The starting design is a 90-residue helical minibinder against a bacterial RelE/ParE family toxin from a type II toxin-antitoxin system.

Target: MRLEFNRQAASDISQIMDYYEGVAGEQLADEFYSELQAYLRKAADSPQKYSIREHGLRQVQLEKFPYHFLFRIVDDNTVRILVVRHHSRRPSLGLHRR

Starting design: SKEAIKQRMLRKVERVNNGEMSKLDAIDFIAGYLQLINDKERKKEVAKELLEIAKNEKVKILLEYVIARLDNGEDFDYDDIKKIMKELKQ

In silico complex, binder last:
Amino acid sequence: MRLEFNRQAASDISQIMDYYEGVAGEQLADEFYSELQAYLRKAADSPQKYSIREHGLRQVQLEKFPYHFLFRIVDDNTVRILVVRHHSRRPSLGLHRR
Amino acid sequence: SKEAIKQRMLRKVERVNNGEMSKLDAIDFIAGYLQLINDKERKKEVAKELLEIAKNEKVKILLEYVIARLDNGEDFDYDDIKKIMKELKQ
């Protein structure tokens, strides 16, 4: 299925990349993005395998990095990423994004 | 930021040009970063900027594909990128 990004979710990703690049250099930022891409592709390939949770959103946790993203299925061919956030952030962060 | 996303893509193209990065890895990152740009006209503008400096033929093929889709009022998707990546590995 096609991936769409809420504008603030794209900003989330850019900010995390800026953080890792700033503290450890481009290679760590690239490793984060590579893992994020792998999980985004898994979600787009098989979105129904992820259970609907609170507010009708589905959650995907990364393995090596302490981040997860929330997405929803918006039509037969499209999933939309609403937020990418650190596990320690408040659970309500990004739930109102469309 | 949006400018940071573009600068990351430019660095990937430059690294492939210099033989410092695998073209398949760079294509994967560039395609992913372009998907973060929601506005189709801006996405096309960025893809054209990348094409201007690209020397690697496979990177050019990706960028020309993206621009052609956007010129037709279409976007490219994850399945399109997977297909291109498979063909480029051969």

The binder's helix 1 presents R8, R11, K12 and R15 to an acidic stretch of the target formed by D18, E21, E26 and D30. Helix 2 lays F29, G32, Y33 and L36 across target F5, I13, M17 and Y33 (both chains have a tyrosine at position 33). From helix 5, binder Y78 rests against target R41 and D45. All structures and effects on binding described here come from computational predictions, not measurements. Each round modifies the best design so far, called the parent.

## Round 1: position 81

The variant with I to E at position 81 is predicted to bind the target far better. The isoleucine, on helix 5, only grazes target R41, whereas glutamate forms a salt bridge with it. Binder Y78 also gains a hydrogen bond to target D45. Giving the arginine an oppositely charged partner probably drives the gain, and this variant becomes the parent.

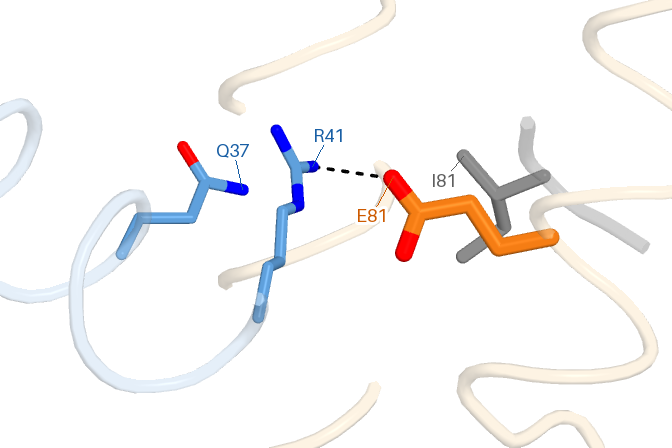
I to E at position 81 near target Q37 and R41, with the old side chain gray, the new one orange and target residues blue. Each close-up shows one of several predicted models, with close polar atoms joined by dashes; some don't hold up in repeat predictions, and the text doesn't count them.

## Round 2: positions 4, 12, 81 and 82

The bottom line on A to L at position 4, K to I at 12, E to D at 81 and K to R at 82 is much poorer predicted binding. Binder I12 gives up the salt bridges to target E26 and D30, and the shorter D81 no longer holds target R41. Binder R82 pairs with target D45, but the pose shifts. The lost charge pairs are plausible causes, though none is isolated.

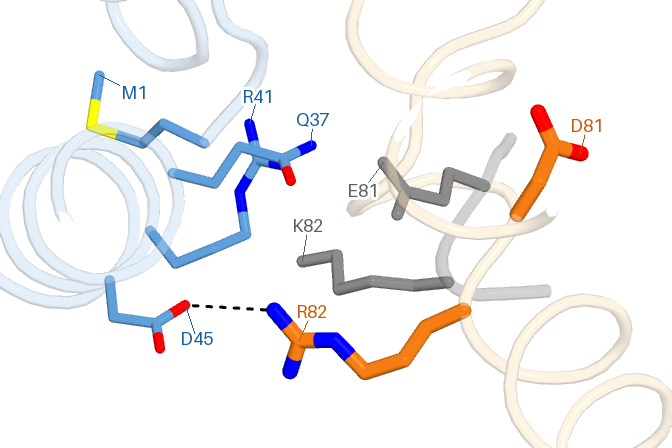
K to R at position 82 and E to D at 81, with target M1, Q37, R41 and D45.

## Round 3: positions 1, 12, 33 and 82

With S to R at position 1, K to Y at 12, Y to W at 33 and K to F at 82, predicted binding goes down sharply. The larger W33 reaches target I13 and S14, but binder Y12 loses the lysine's salt bridges and F82 finds no lasting partner. The added packing apparently cannot offset the combined losses.

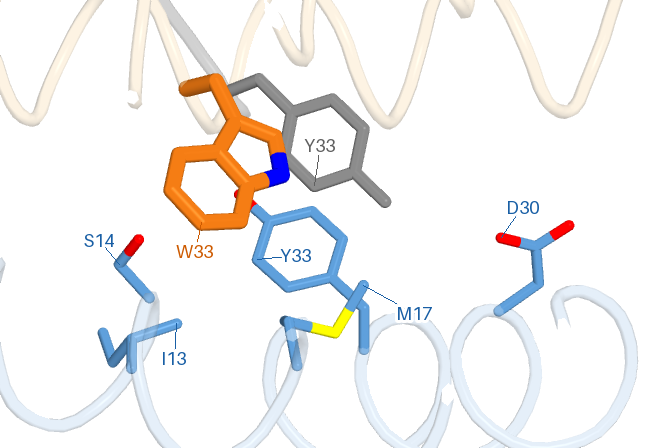
Y to W at position 33, with target I13, S14, M17 and Y33.

## Round 4: position 78

This round tries Y to F at position 78, and binding drops steeply, per the model. The tyrosine lies against target L3, R41, A44 and D45 and hydrogen-bonds to D45. Phenylalanine, lacking only the hydroxyl, keeps just L3 and R41, which suggests that the polar tip anchors the ring.

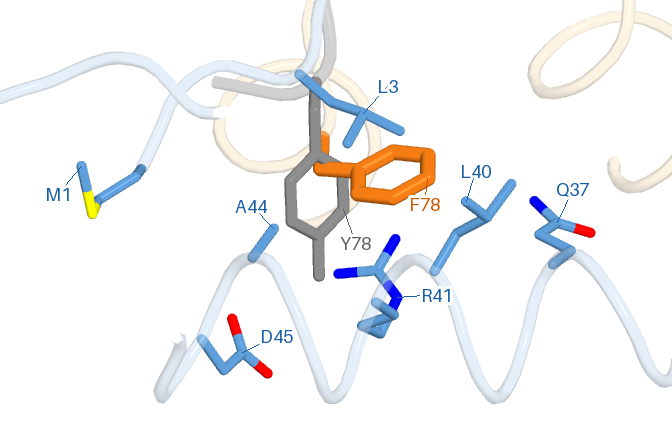
Y to F at position 78, with target L3, R41, A44 and D45.

## Round 5: position 78

Carrying Y to A at position 78, the binder is expected to bind far worse than the parent. Alanine merely brushes target M1, L3 and A44. Its methyl group seems unable to stand in for either the ring's packing or the hydrogen bond.

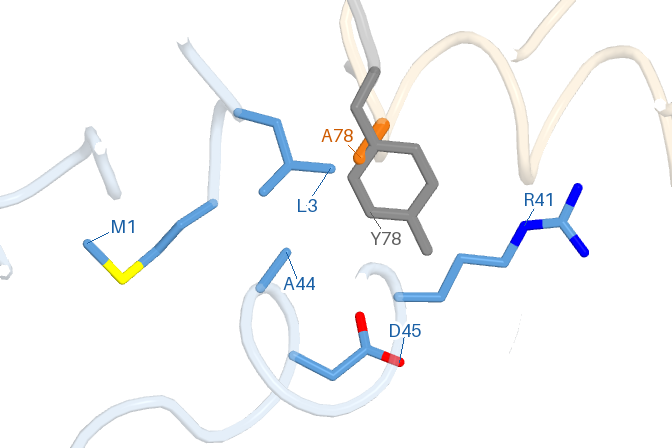
Y to A at position 78, with target M1, L3, R41, A44 and D45.

## Round 6: position 33

Per the model, Y to A at position 33 probably leaves recognition of the target intact. The ring's packing against target M17 and Y33 disappears, but binder F29 takes up M17 and binder L36 meets target Y33. These helix 2 neighbors appear to compensate.

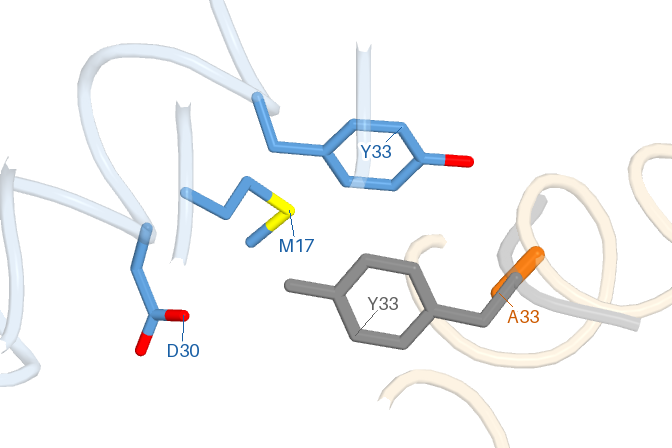
Y to A at position 33, with target M17, D30 and Y33.

## Round 7: position 8

The variant with R to N at position 8 is predicted to bind far worse. Arginine stretches from helix 1 along target M17 and forms salt bridges with D18 and E21. Short, neutral asparagine trades all this for a hydrogen bond to target D30, probably a poor exchange on so acidic a surface.

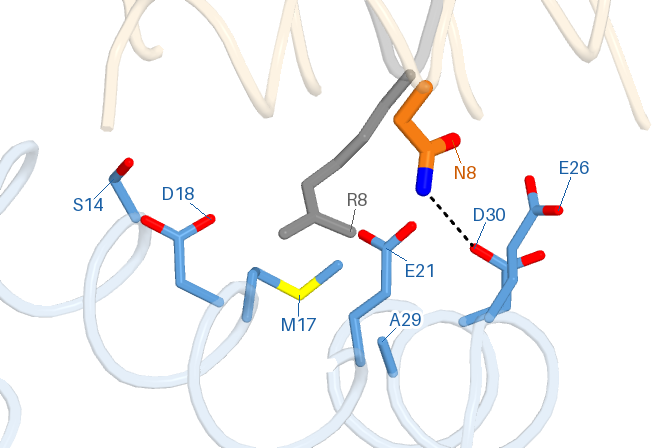
R to N at position 8, with target M17, D18, E21 and D30.

## Round 8: positions 8, 15, 78 and 81

For R to K at positions 8 and 15, Y to E at 78 and E to F at 81, the bottom line is much poorer computed binding. Both lysines preserve the arginines' salt bridges. Binder E78 pairs with target R41 but abandons L3, A44 and D45, while binder F81 makes no stable contact. Losing Y78 is costly in rounds 4 and 5, so it likely contributes here.

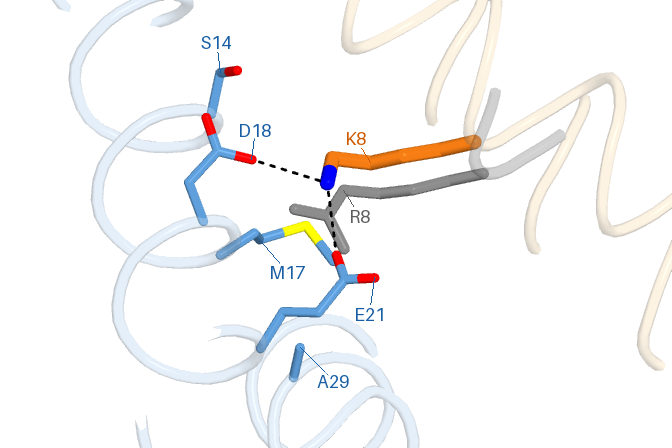
R to K at position 8, with target M17, D18 and E21.

## Round 9: position 1

With S to N at position 1, predicted binding stays about where it is. The backbone hydrogen bond to target S14 is lost, and asparagine only skims target A10 and S11. Binder R8 picks up S14 instead, which may explain the tolerance at this end of the chain. The parent stays.

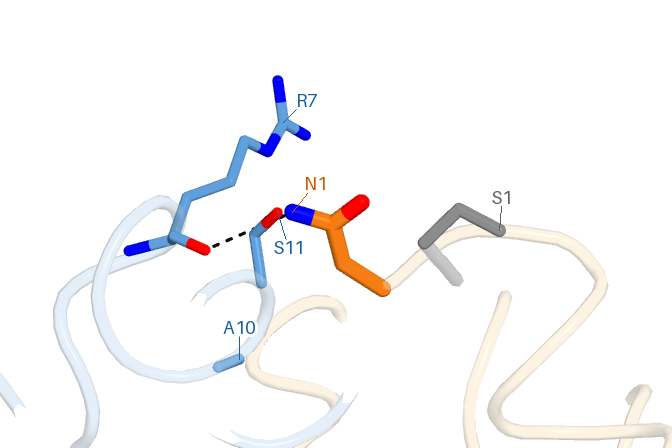
S to N at position 1, the old binder laid onto the new pose, with target R7, A10 and S11.

## Round 10: position 33

Y to Q at position 33 is tried, and binding rises, per the model. Glutamine lies against target Y33 and makes a backbone hydrogen bond with it, while binder F29 covers target M17 and binder R8 gains hydrogen bonds to target S14. Glutamine may leave its neighbors room, as alanine does, while keeping packing that alanine lacks. This variant becomes the parent.

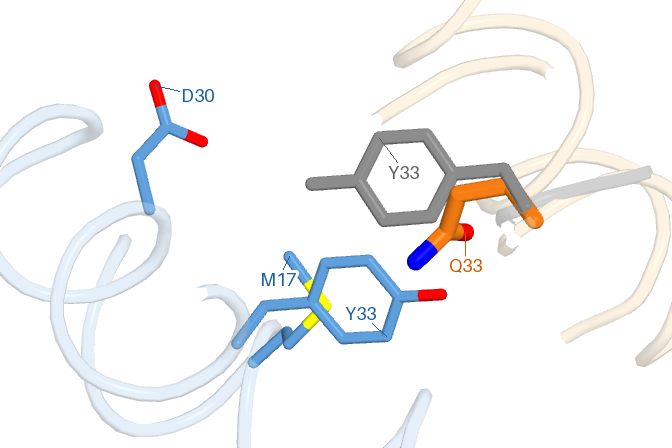
Y to Q at position 33, with target M17, D30 and Y33.

## Round 11: positions 29, 33, 35 and 78

Carrying F to R at position 29, Q to L at 33, Q to S at 35 and Y to D at 78, the binder is predicted to bind far worse than the parent. The model cannot place it reliably, so there are no new contacts to read. Swapping two interface rings for charged groups may remove too much packing.

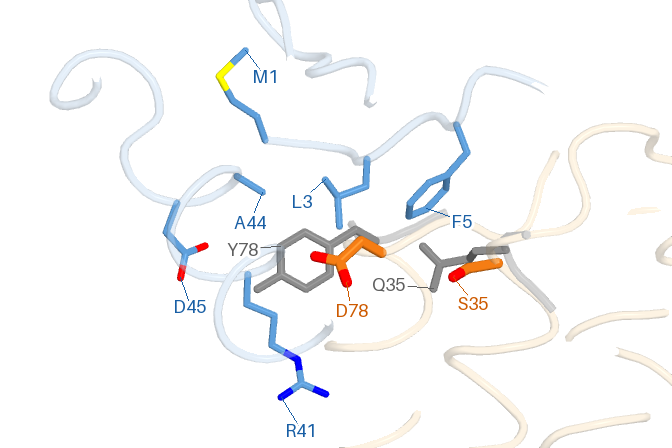
Y to D at position 78 and Q to S at 35, with target L3, F5, R41 and D45.

## Round 12: position 28

Per the model, D to S at position 28 probably leaves recognition much as it is. This helix 2 residue keeps its backbone hydrogen bond to target Q37, and its salt bridge to target R41 becomes a hydrogen bond. With binder E81 already paired to that arginine, a charge here may be dispensable. The parent is unchanged.

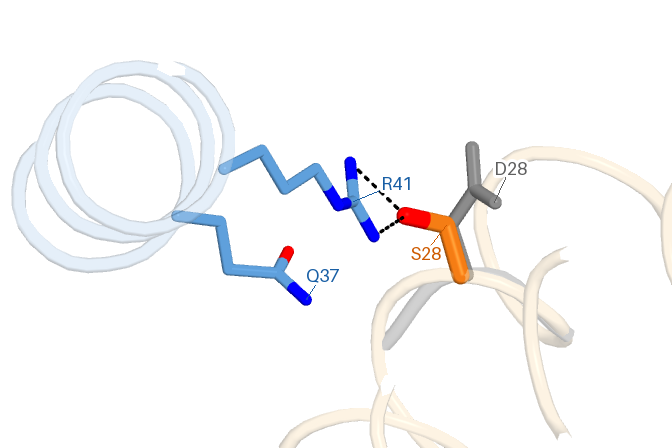
D to S at position 28, with target Q37 and R41.

## Round 13: position 12

The variant with K to H at position 12 is predicted to bind about as well as the parent, which is retained. A hydrogen bond to target D30 replaces the salt bridges to E26 and D30. A polar contact seems sufficient, so losing this charge may not by itself explain rounds 2 and 3.

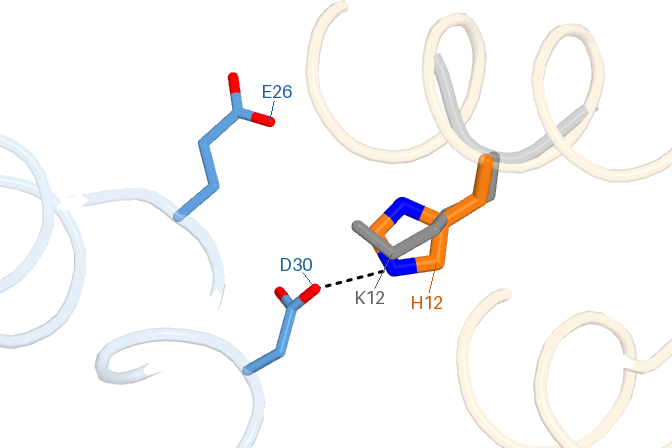
K to H at position 12, with target E26 and D30.

## Round 14: position 36

The bottom line on L to W at position 36 is much poorer predicted binding. Leucine nestles among target F5, A10 and I13. Tryptophan loses A10 and reaches target Y33 and L40, while binder I5, G32 and Y78 all lose contacts. The bulky ring probably wedges the surrounding interface apart.

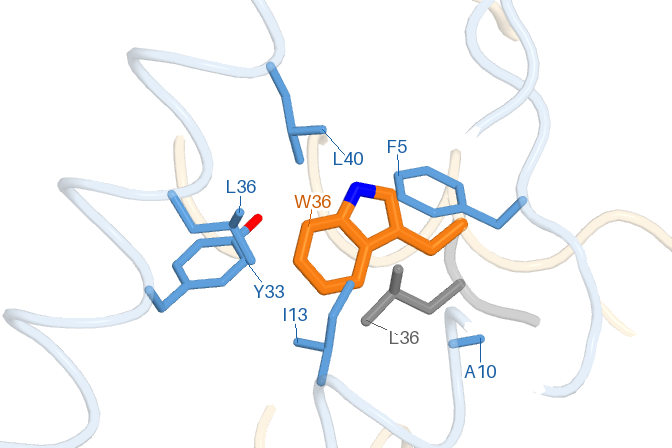
L to W at position 36, with target F5, A10, I13, Y33 and L40.

## Round 15: position 8

With R to K at position 8, modelled binding goes down. Lysine keeps the packing against target M17 and the salt bridges to D18 and E21, but loses the hydrogen bonds to target S14. Beyond its charge, arginine's branched head, which can serve several partners at once, appears to matter.

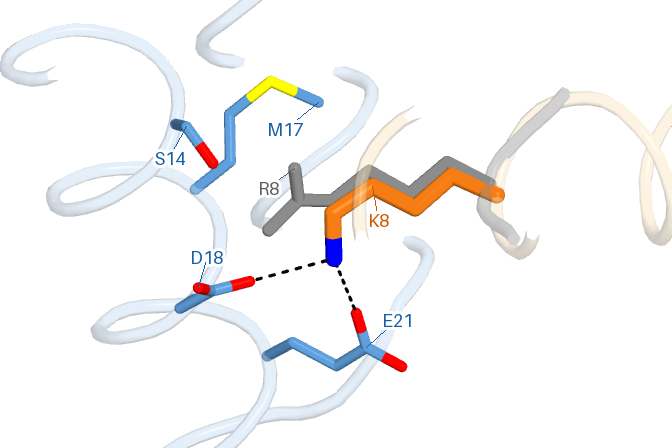
R to K at position 8, with target S14, M17, D18 and E21.

## Round 16: positions 5, 28, 38 and 79

This round tries I to Q at position 5, D to S at 28, N to L at 38 and D to E at 79, and binding rises, per the model. Binder Q5 loosens its contact with target S14, while binder S28 hydrogen-bonds to target Q37 and R41. In a binder loop, L38 trades a hydrogen bond to the target's F5 backbone for packing against target R7, and binder E79 adds packing against target M1. Broader contact may help, but no single replacement can be credited. All four pass into the new parent.

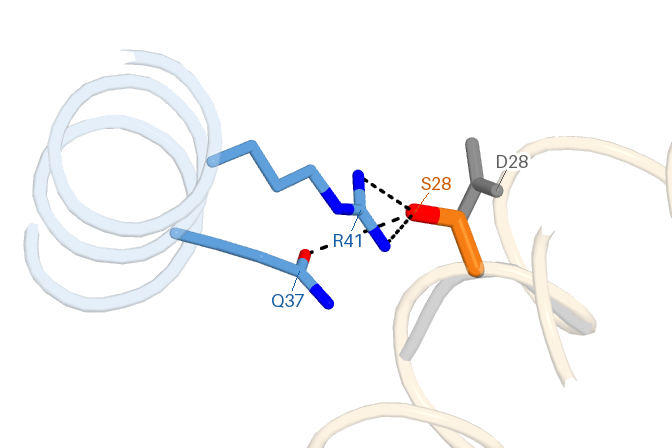
D to S at position 28, with target Q37 and R41.

## Round 17: positions 5, 11, 28 and 32

Carrying Q to L at position 5, R to N at 11, S to N at 28 and G to V at 32, the binder is expected to bind far worse than the parent. No trustworthy arrangement emerges. In the parent, G32 is close enough to target Y33 for a backbone hydrogen bond, so valine may not fit. Losing binder R11's pairing with target E21 and E26 could also hurt.

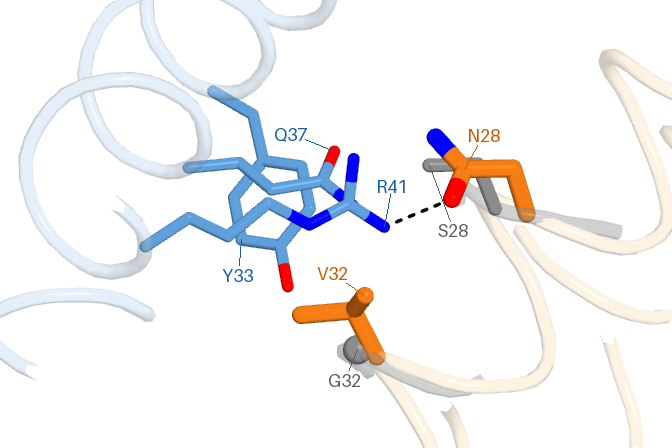
S to N at position 28 and G to V at 32, with target Y33, Q37 and R41.

## Round 18: position 28

Per the model, S to N at position 28 alone probably leaves recognition intact. Asparagine keeps only the backbone hydrogen bond to target Q37, so serine's side-chain bonds seem dispensable. This points toward the other replacements in round 17. The parent keeps its serine.

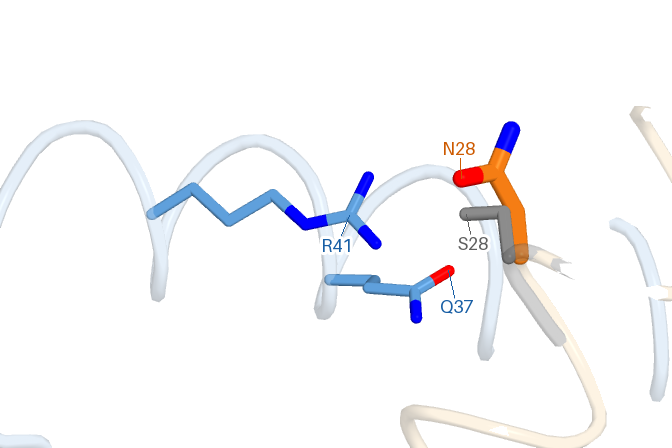
S to N at position 28, with target Q37 and R41.

## Round 19: positions 8, 11, 79 and 81

The variant with R to K at position 8, R to D at 11, E to V at 79 and E to K at 81 is predicted to bind far worse, and its placement is uncertain. In the parent's pose, binder D11 would face target E21 and E26, and binder K81 would face target R41. Repulsion between like charges is a reasonable, though unisolated, explanation.

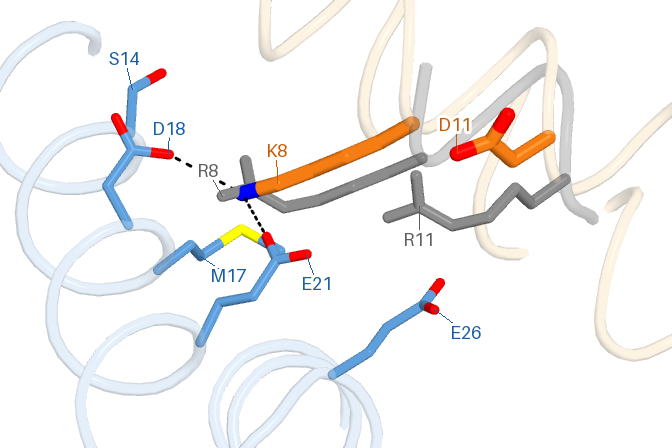
R to K at position 8 and R to D at 11, with target D18, E21 and E26.

## The final design and what the target favors

The best design is the round 16 variant, predicted to bind far better than the start, with a confidently modelled interface. It differs from the start by carrying Q5, S28, Q33, L38, E79 and E81.

Final design: SKEAQKQRMLRKVERVNNGEMSKLDAISFIAGQLQLILDKERKKEVAKELLEIAKNEKVKILLEYVIARLDNGEDFDYEDEKKIMKELKQ

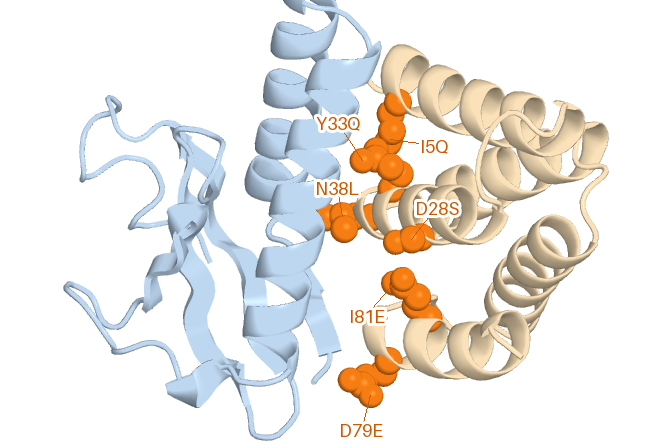
The whole final complex, with the target pale blue, the binder pale orange and side chains that differ from the start as orange spheres.

The predictions favor a positively charged helix 1 facing the target's acidic stretch, especially arginine at binder position 8. Along helix 2, they favor leucine at 36 and glutamine at 33, alongside F29 and G32, whose individual importance is untested. On helix 5, they favor tyrosine at 78, complete with its hydroxyl, and glutamate at 81 to reach target R41. Binder positions 1, 12 and 28 tolerate the polar replacements tried singly. The changes to avoid, by these predictions, are shortening R8, adding bulk at 36, trimming Y78 and, less certainly, reversing the charges at 11 and 81.